# Designing a Minibinder Against a HalOD1 Output Domain

## The target and its site

The target is a HalOD1 output domain-containing protein from an unclassified member of the haloarchaeal genus *Haladaptatus*; the sequence shown may be only one domain of it.

Target sequence: MDDTNTQTPPIDPPRTTRSPHTPMSELVIQAVADAEECDPLMIAPPLYDVIDPDALDAIYARASPRIEFDYADYHIEITPARRVTLQTQ

The site combines a helical stretch, a neighbouring strand and the loops around them. Y48, D49 and V50 lie in one helical segment, I51 and D52 in the loop after it, and A55, L56, I59 and R62 in the next helical segment. A63 and P65 lead into a strand running from R66 through I67, E68 and F69 to D70. H75 sits in another strand and Q89 in a loop near the end of the chain.

The chemistry is mixed. I51, A55, L56, I59, I67 and F69 offer greasy surface, D49, D52, E68 and D70 carry negative charge, and R62 and R66 carry positive charge. Exposed backbone, especially along the strand, can also form hydrogen bonds.

The binder is a 73-residue minibinder with three short strands followed by two helices. The starting sequence has no settled predicted pose on the target.

Starting binder sequence: PPRSYAEFERGGLTVRIEQIGRFARLEVESDDPALPFELRGPNRTARDVLRIAALLAAGRTDAARRLFREAAQ

The predicted pose of the binder on its target:
């Protein structure tokens, strides 16, 4: 299910991704920074402590999977539509 | 508890990743019994598992198998 699987589409991003040009790892960091209300450069721990951001980007360059992982006190879900959702834990 | 972190199909393979912490479980299975490609095992870092998955998404199955074997501990 693409966009219709919306239990909480709270992140209607004011910085809408311009399609597939934005790396997925960058979208994850932006989503966390928005939720934390801080500069993305201040997000800790760095994403690479949890997952390989280049691998994440490479997966979404060739496929559209659903990926879930825990990062920065959030449970993160990335949908096939490249939408990032966060749930606090 | 972790849920499936990635699921996709490529070239007759189904790839699933479950992350349990610093390590992740990769499960790859073939829908073709004549293609005995199966990757399964707990003792790999989540970082290595995502690299393997990226190779599979790119269709680089031989490279994915090599990395999976090299990452085994």
């Amino acid at each position: 299910m693409d966009d219709t699987n919306t239990q909480t589409p709270p992140i209607d991003p004011p910085r809408t991704t311009r399609s597939p040009h934005t790396p997925m790892s960058e979208l994850v960091i932006q989503a966390v920074a928005d939720a934390e209300e801080c500069d993305p450069l201040m997000i800790a721990p760095p994403l690479y402590d949890v997952i390989d951001p280049d691998a994440l980007d490479a997966i979404y360059a060739r496929a559209s999977p659903r990926i879930e992982f825990d990062y920065a006190d959030y449970h993160i879900e990335i949908t096939p539509a490249r939408r990032v959702t966060l749930q606090t834990q | 508890p972790p849920r499936s972190y990635a699921e996709f199909e490529r070239g007759g393979l189904t790839v699933r990743i479950e992350q349990i912490g610093r390590f992740a479980r990769l499960e790859v299975e073939s829908d073709d019994p004549a293609l005995p490609f199966e990757l399964r095992g707990p003792n790999r870092t989540a970082r290595d598992v995502l690299r393997i998955a990226a190779l599979l998404a790119a269709g680089r199955t031989d490279a994915a198998r090599r990395l999976f074997r090299e990452a085994a501990q």

Everything below, structures and outcomes alike, comes from computation; no effect described here has been tested at the bench. Each step is compared with the baseline, the best design so far.

## Step 1: A57V

This edit replaces alanine with valine in the binder's first helix. The modelled interface improves, and V57 enters the baseline.

The starting design gives no reliable position for A57, so there are no old contacts to compare. In the new model, V57 packs against the target's I59, R62 and A63. Valine's larger nonpolar side chain probably offers this mostly greasy patch more to hold than alanine's single methyl group.

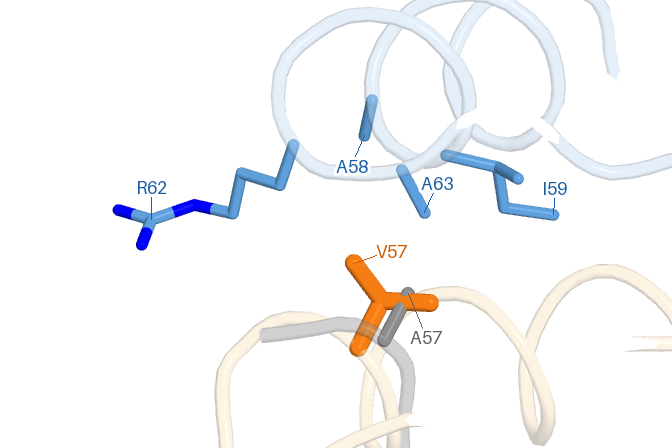
Close-up of A57V with target residues A58, I59, R62 and A63; the old side chain is gray, the new one orange and the target's residues blue. In every panel, a dashed line is a polar contact in that particular model; only those that persist from model to model count as bonds in the text.

## Step 2: S4K

Here the loop before the binder's first strand exchanges a small polar serine for a long, positively charged lysine. The modelled interface holds about level, so the baseline keeps S4.

S4 makes only slight contact with the target's E68 and F69, while K4 packs against both. Binder A58 also gains packing on R62. Against that, the side chain of binder R47 loses its hydrogen bond to the backbone of D49. The lysine's charge should suit E68, but the gains and the loss may roughly cancel.

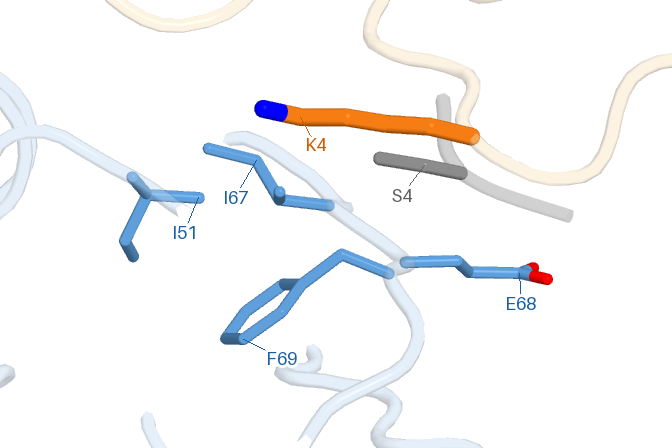
Close-up of S4K with target residues I51, I67, E68 and F69.

## Step 3: A53M

Position 53 is in the first helix, one turn before V57, and the edit exchanges alanine for the longer, flexible methionine. The modelled interface improves by a large margin, making M53 part of the baseline.

A53 only grazes the target's I59; M53 packs firmly on it. Nearby, binder R47 gains a backbone-to-backbone hydrogen bond with V50 and packing on I51, and L50 gains packing on I67. L50 gives up A55, and V57 gives up I59. The likely benefit is a long nonpolar side chain meeting a nonpolar isoleucine.

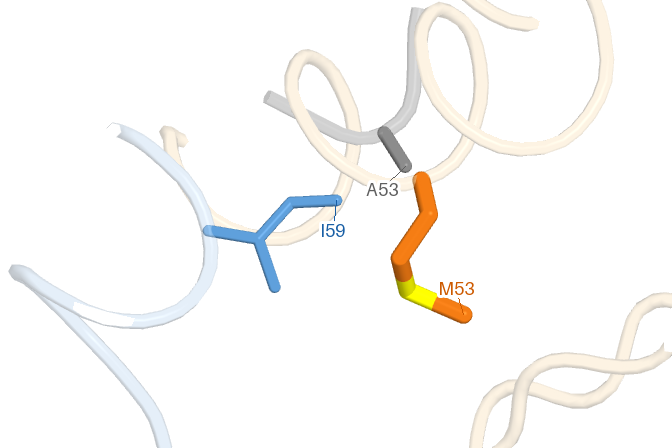
Close-up of A53M with target residue I59.

## Step 4: V57F

The edit returns to position 57, now exchanging valine for the much bulkier, aromatic phenylalanine. The modelled interface deteriorates severely, and V57 stays.

In the baseline, V57 packs on the target's R62 and A63. With F57, the model no longer settles on a dependable pose, so no replacement contacts can be read. Since valine improves on alanine here, the trouble may be too much bulk rather than too little greasiness.

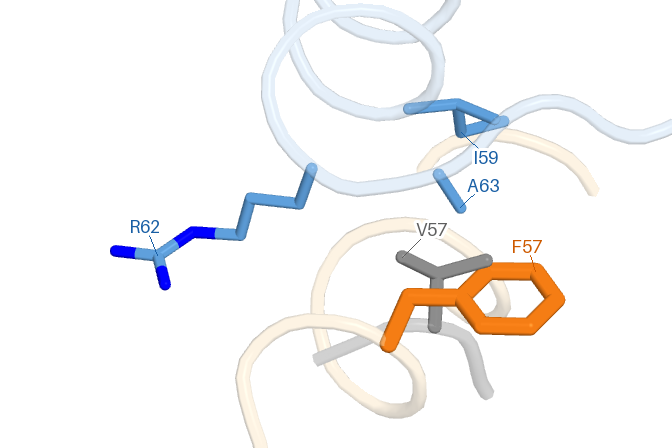
Close-up of V57F with target residues I59, R62 and A63.

## Step 5: L50F/R51Y/A58S

Three edits fall together in the first helix: a larger aromatic at 50, a neutral aromatic in place of arginine at 51, and a small polar residue at 58. The modelled interface deteriorates severely, and the baseline is unchanged.

L50 is a hub, packing on the target's I51, L56, I59, I67 and F69. R51 packs on D52 and forms a salt bridge with it, while A58 lightly touches R62. The triple variant has no reliable pose. Tyrosine cannot replace arginine's positive charge opposite D52, a plausible contribution, but the step cannot divide the blame among the three edits.

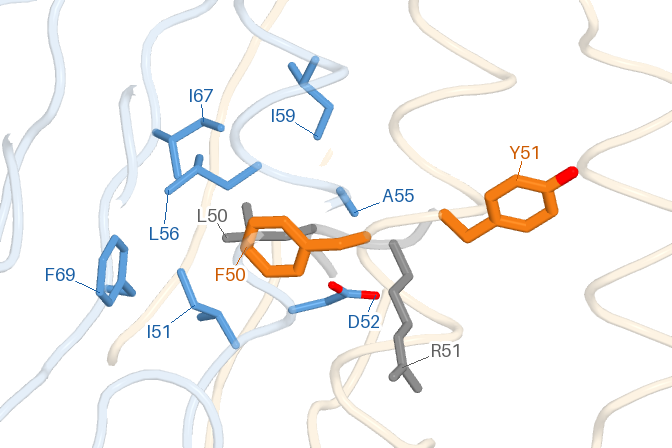
Close-up of L50F and R51Y with target residues I51, D52, A55, L56, I59, I67 and F69.

## Step 6: Y5F/A6R/E7K/L50R

Three neighbours in the binder's first strand change along with the helix hub at 50. The modelled interface deteriorates severely, so all four original residues remain.

In the baseline, Y5 pairs backbone to backbone with the target's E68 and packs on it, E7 pairs likewise with R66, and A6 lightly touches R66 and I67. L50 covers its greasy cluster. The variant adopts a different pose: F5 and K7 have no steady target contacts, R6 forms a salt bridge with D39, and R50 forms one with D34 while packing on P40. Placing a charge at the greasy hub may favor this move, though the four effects cannot be separated.

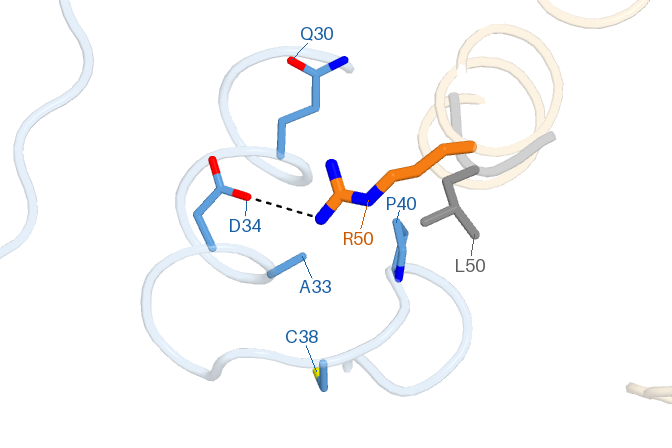
Close-up of L50R with target residues Q30, A33, D34, C38 and P40, the old binder laid onto the new pose.

## Step 7: Y5S/A46L/R47F/A54M

One strand residue and three positions in the first helix change at once. The modelled interface deteriorates, and none of the four edits is kept.

S5 loses Y5's backbone pairing with the target's E68 and keeps only light contacts. L46 packs on I51 and F69, which A46 merely brushes, and M54 adds A58 to A54's packing on A55 and I59. M53 also gains P65. F47 packs on Y48, V50, I51 and D52, but the hydrogen bonds that R47 makes to the backbone of Y48 and D49, and its backbone pairing with V50, disappear. L50 loses L56, I67 and F69. Phenylalanine's side chain cannot form such hydrogen bonds, which may matter here; the step does not isolate it.

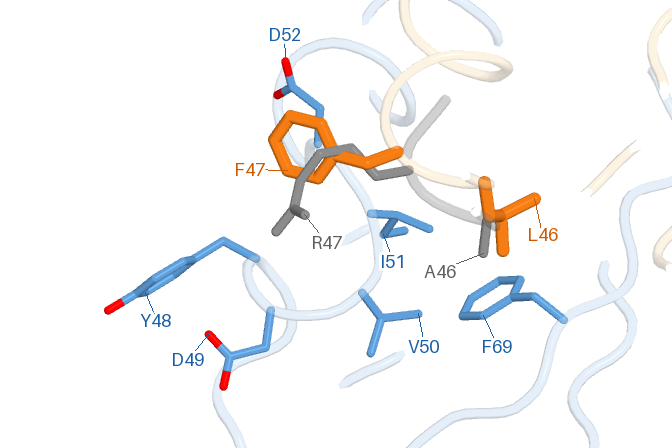
Close-up of R47F and A46L with target residues Y48, D49, V50, I51, D52 and F69.

## Step 8: V49I

This edit adds one carbon to a nonpolar side chain in the first helix. The modelled interface improves, and I49 joins the baseline.

Neither V49 nor I49 has a steady contact with the target, and no contact elsewhere is seen to change. The contacts therefore do not explain the gain. An effect within the binder itself is possible, but it is not shown.

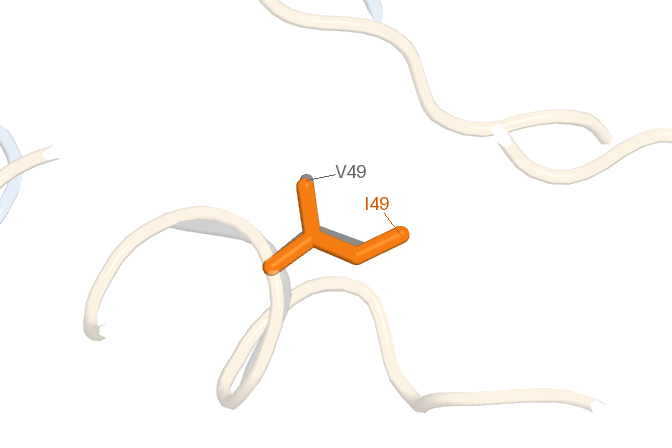
Close-up of V49I, with no target residue near enough to be drawn.

## Step 9: Y5R/E29R/L56F

The edits place arginine in the first strand and in the third, and phenylalanine at binder position 56 in the first helix. The modelled interface improves, and all three enter the baseline.

R5 preserves Y5's backbone pairing with the target's E68 and still packs on that residue. Positions 29 and 56 have no steady target contact before or after. Elsewhere, binder F8 shifts its packing from P65 to A63, and the backbone of R3 loses a hydrogen bond to D70. A positive side chain beside the negative E68 is a sensible match, but the gain belongs to the trio.

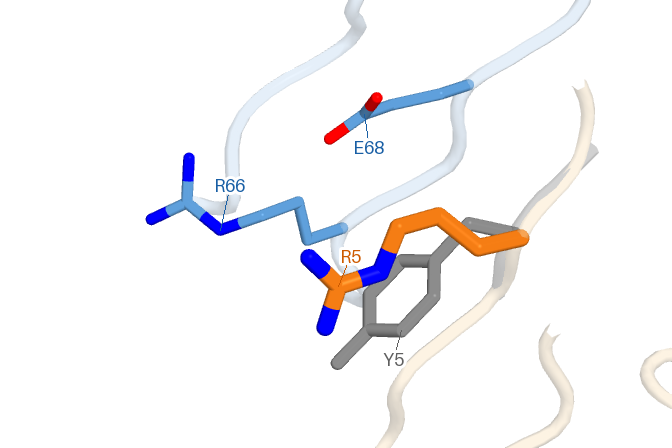
Close-up of Y5R with target residues R66 and E68.

## Step 10: R3K/A6V/E7D/V57T

Four conservative-looking edits alter the loop at 3, the first strand at 6 and 7, and the first helix at 57. The modelled interface deteriorates severely, leaving the baseline as it was.

R3 lightly touches the target's E68, F69, D70 and H75; K3 keeps only E68 and H75. V6 packs on P65 instead of lightly touching R66 and I67, while D7 loses E7's backbone pairing with R66. T57 has only light contact with A58, I59, R62 and A63, where V57 packs on the last three. R47 also loses packing on V50. Threonine's added polarity may suit the patch less well than valine, but no edit can be singled out.

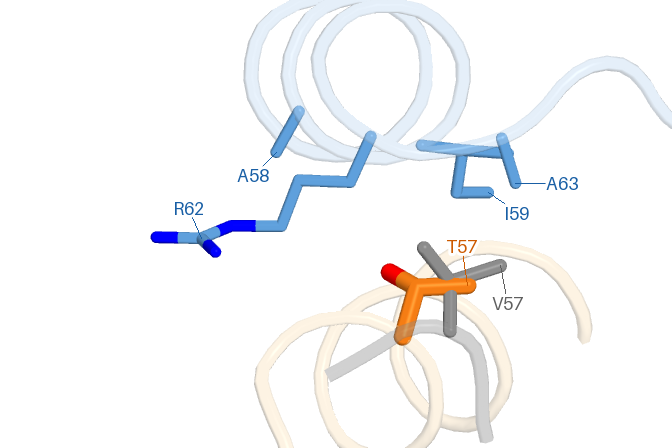
Close-up of V57T with target residues A58, I59, R62 and A63.

## Step 11: R3H/A6P/A46V/A54V

This combination touches the loop at 3, the strand at 6 and the first helix at 46 and 54. The modelled interface deteriorates severely, and the baseline does not move.

In the baseline, R3 and A6 make light contacts along the target strand, A46 lightly touches V50, I51 and F69, and A54 packs on I59. The variant has no dependable pose, so none of these can be followed. Proline often disrupts strands, making A6P one suspect among four.

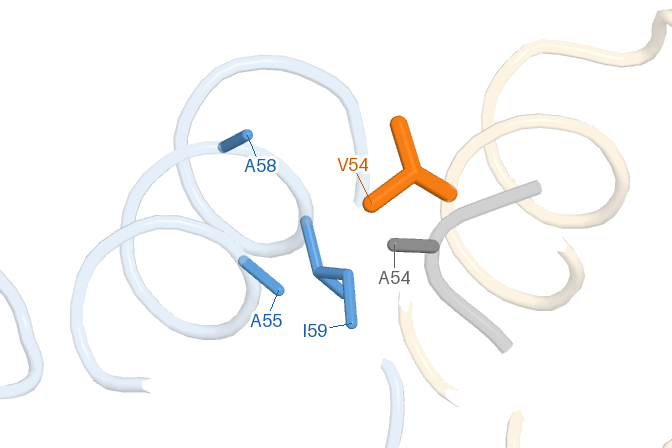
Close-up of A54V with target residues A55, A58 and I59.

## Step 12: L50Y

Now position 50 changes alone, from leucine to the larger tyrosine with its polar hydroxyl. The modelled interface deteriorates severely, and L50 remains.

L50 packs on the target's I51, L56 and I67; Y50 retains I51 and I67 but loses L56. R47 gains packing on Y48 and D52, yet loses its side-chain hydrogen bond to the backbone of D49 and its backbone pairing with V50. R5 no longer packs on E68, although A6 gains I67. Tyrosine's extra size or polarity probably suits this greasy cluster poorly.

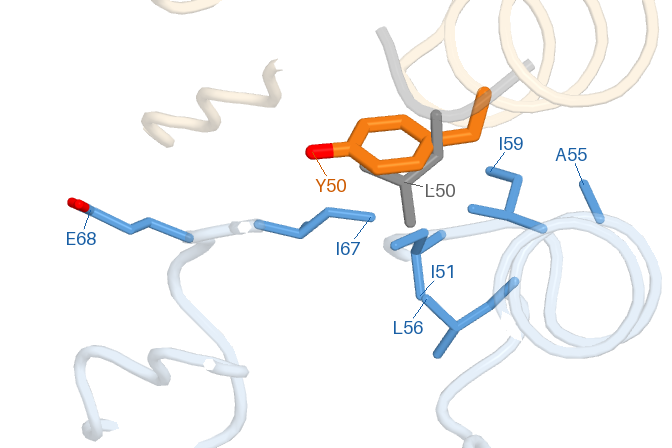
Close-up of L50Y with target residues I51, A55, L56, I59, I67 and E68.

## Step 13: R44L

This edit swaps a charged arginine for a nonpolar leucine in the loop before the first helix. The modelled interface stays much the same, and R44 is retained.

Neither residue has steady contact with the target. Binder R5 gains a salt bridge with E68, but this brings no clear overall advantage. The contacts offer no firm explanation for the balance.

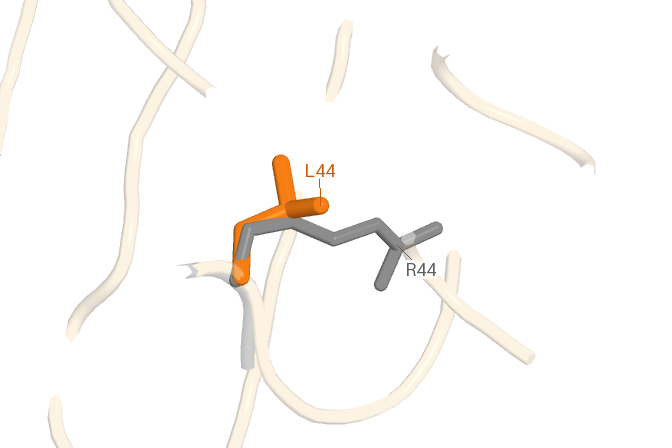
Close-up of R44L, with no target residue near enough to be drawn.

## Step 14: A6L

In the first strand, a small alanine gives way to the larger, greasy leucine. The modelled interface deteriorates severely, and A6 stays.

A6 lightly touches the target's R66 and I67. With L6, there is no longer a reliable pose. The greasy I67 might seem to invite a larger nonpolar partner, but leucine's added bulk may be more than this close strand position can take.

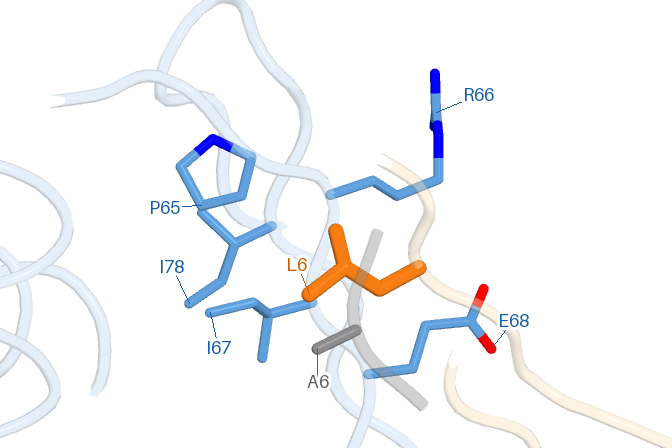
Close-up of A6L with target residues P65, R66, I67, E68 and I78, the variant laid onto the earlier design's pose.

## Step 15: R3Y

The edit exchanges the loop arginine at 3 for a neutral aromatic. The modelled interface deteriorates, and the baseline keeps R3.

Both residues lightly touch the same four target residues: E68, F69, D70 and H75. The list of contacts alone therefore does not explain the decline. Losing a positive charge near E68 and D70 is a reasonable suspect.

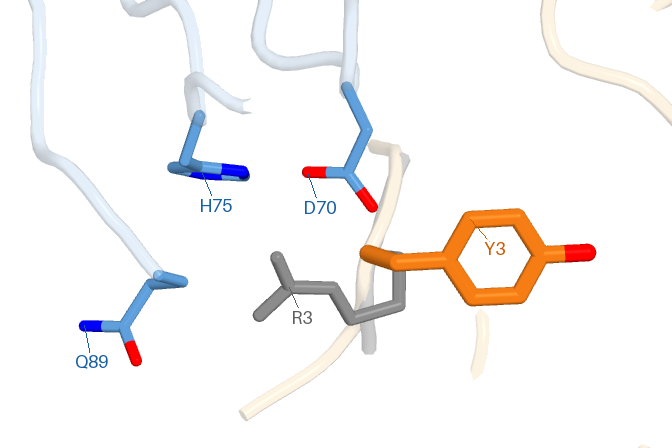
Close-up of R3Y with target residues D70, H75 and Q89.

## Step 16: A6Y

Position 6 is tested again, this time with a large aromatic carrying a polar group. The modelled interface deteriorates severely, so alanine remains.

Y6 packs on the target's I67, a firmer contact than A6 makes, but the light touch on R66 is gone. More packing at one residue does not make a better interface overall. As with leucine, excess size is the likely difficulty.

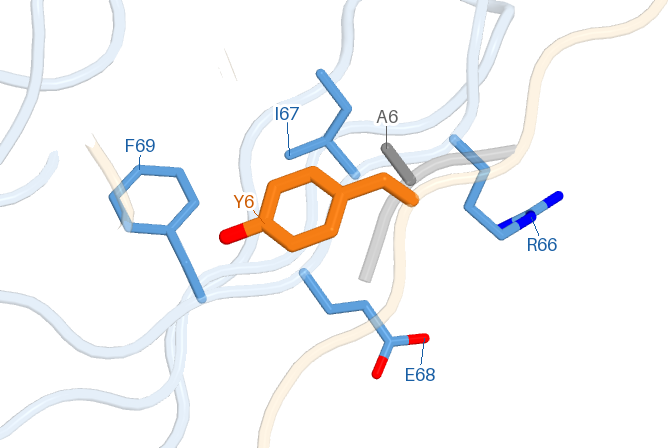
Close-up of A6Y with target residues R66, I67, E68 and F69.

## Step 17: A46L

This edit enlarges a small nonpolar residue near the start of the first helix. The modelled interface deteriorates severely, and A46 remains in the baseline.

L46 packs on the target's I51 and F69, where A46 only brushes them and V50. R5 gains a salt bridge with E68, and R47 gains packing on D52. Yet R47 loses both its backbone pairing with V50 and its packing there. The larger leucine may disturb its neighbour enough to outweigh its own contacts.

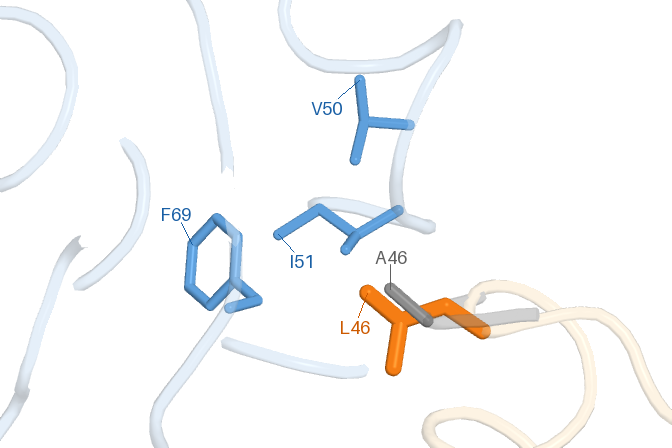
Close-up of A46L with target residues V50, I51 and F69.

## Step 18: E7K/R47Q/R51K

One strand residue reverses its charge, while two helix arginines become glutamine and lysine. The modelled interface deteriorates severely, and the baseline stands.

E7 pairs through its backbone with the target's R66. R47 hydrogen-bonds to the backbone of Y48 and D49, pairs with V50 and packs on V50 and I51, while R51 packs on D52 and forms a salt bridge with it. The variant has no dependable pose in which to trace these contacts. K7 would place like charge near R66, a possible burden, but the edits remain entangled.

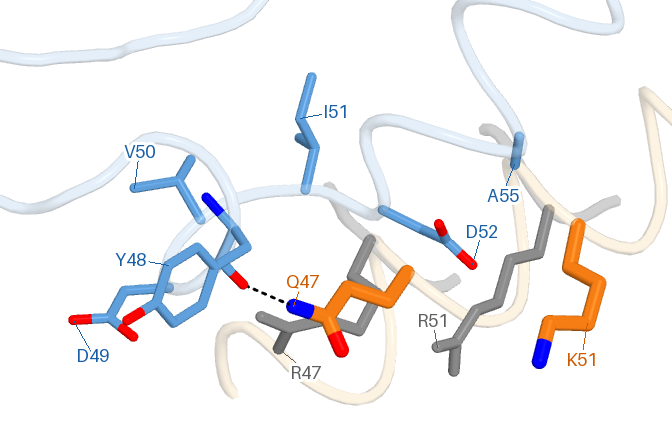
Close-up of R47Q and R51K with target residues Y48, D49, V50, I51, D52 and A55.

## Step 19: E7L/Q19N/P36R/A72S

The four edits span the first strand, the second strand, a loop and the second helix. The modelled interface improves, and all four are carried forward.

L7 keeps E7's backbone pairing with the target's R66, which suggests that this bond does not need an acidic side chain. Positions 19, 36 and 72 have no steady target contact before or after. R3 gains packing on H75. The gain cannot be assigned to any one edit.

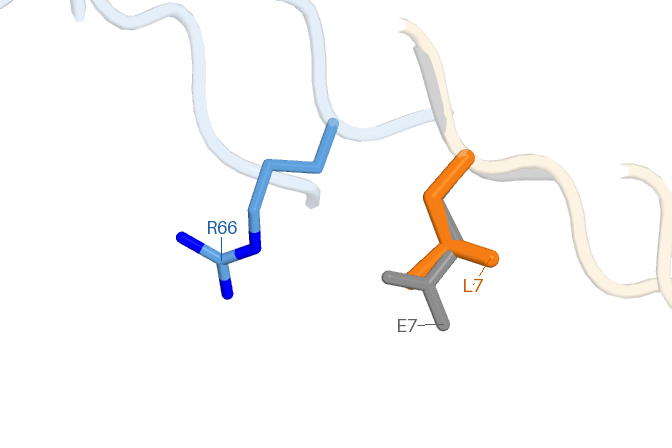
Close-up of E7L with target residue R66.

## The final design

The best design is the one from step 19. It is predicted to be far better than the start, with a confident modelled interface.

Final binder sequence: PPRSRALFERGGLTVRIENIGRFARLEVRSDDPALRFELRGPNRTARDILRIMALFVAGRTDAARRLFREASQ

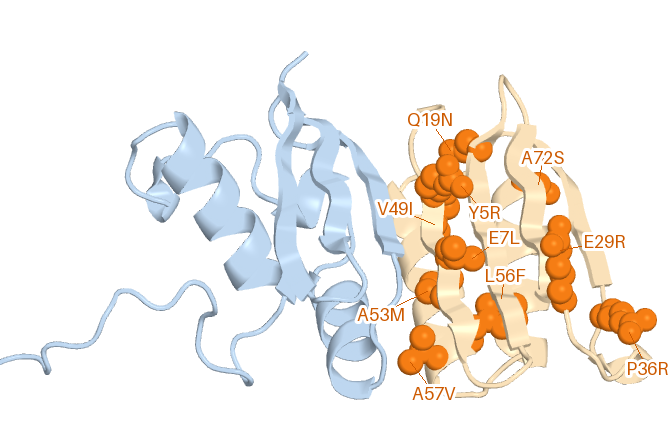
The whole final complex, with the target pale blue, the binder pale orange and the side chains that differ from the start shown as orange spheres.

## What this target wants from a binder

The predictions favor a helix with a greasy face and well-placed arginines, beside a strand that pairs with the target's own. At the helix's centre, L50 packs on I51, L56, I59 and I67. Tyrosine fails there alone, while phenylalanine and arginine fail in combinations, so leucine is the safest choice. M53 suits I59, and V57 suits I59, R62 and A63: alanine is weaker at 57 and phenylalanine far worse. A54 packs on A55 and I59, but its alternatives were tried only in groups.

Arginine appears well suited to positions 47 and 51. R47 hydrogen-bonds to the backbone of Y48 and D49, and R51 forms a salt bridge with D52. Replacements at both lose out, though never in isolation.

Along the strand, backbone pairing of R5 with E68 and L7 with R66 is worth preserving. Position 6 wants a small residue: leucine and tyrosine each fail alone. Position 46 also favors alanine over leucine. At the strand's edge, R3 forms a salt bridge with D70 and hydrogen bonds to H75 and Q89 in the final model; tyrosine is poorer there.

The main things to avoid are bulk at 6, 46 and 57, and loss of the greasy side chain at 50. An added contact is not proof of progress, as A6Y and A46L show. Nor is its absence proof of irrelevance: V49I improves the prediction without touching the target.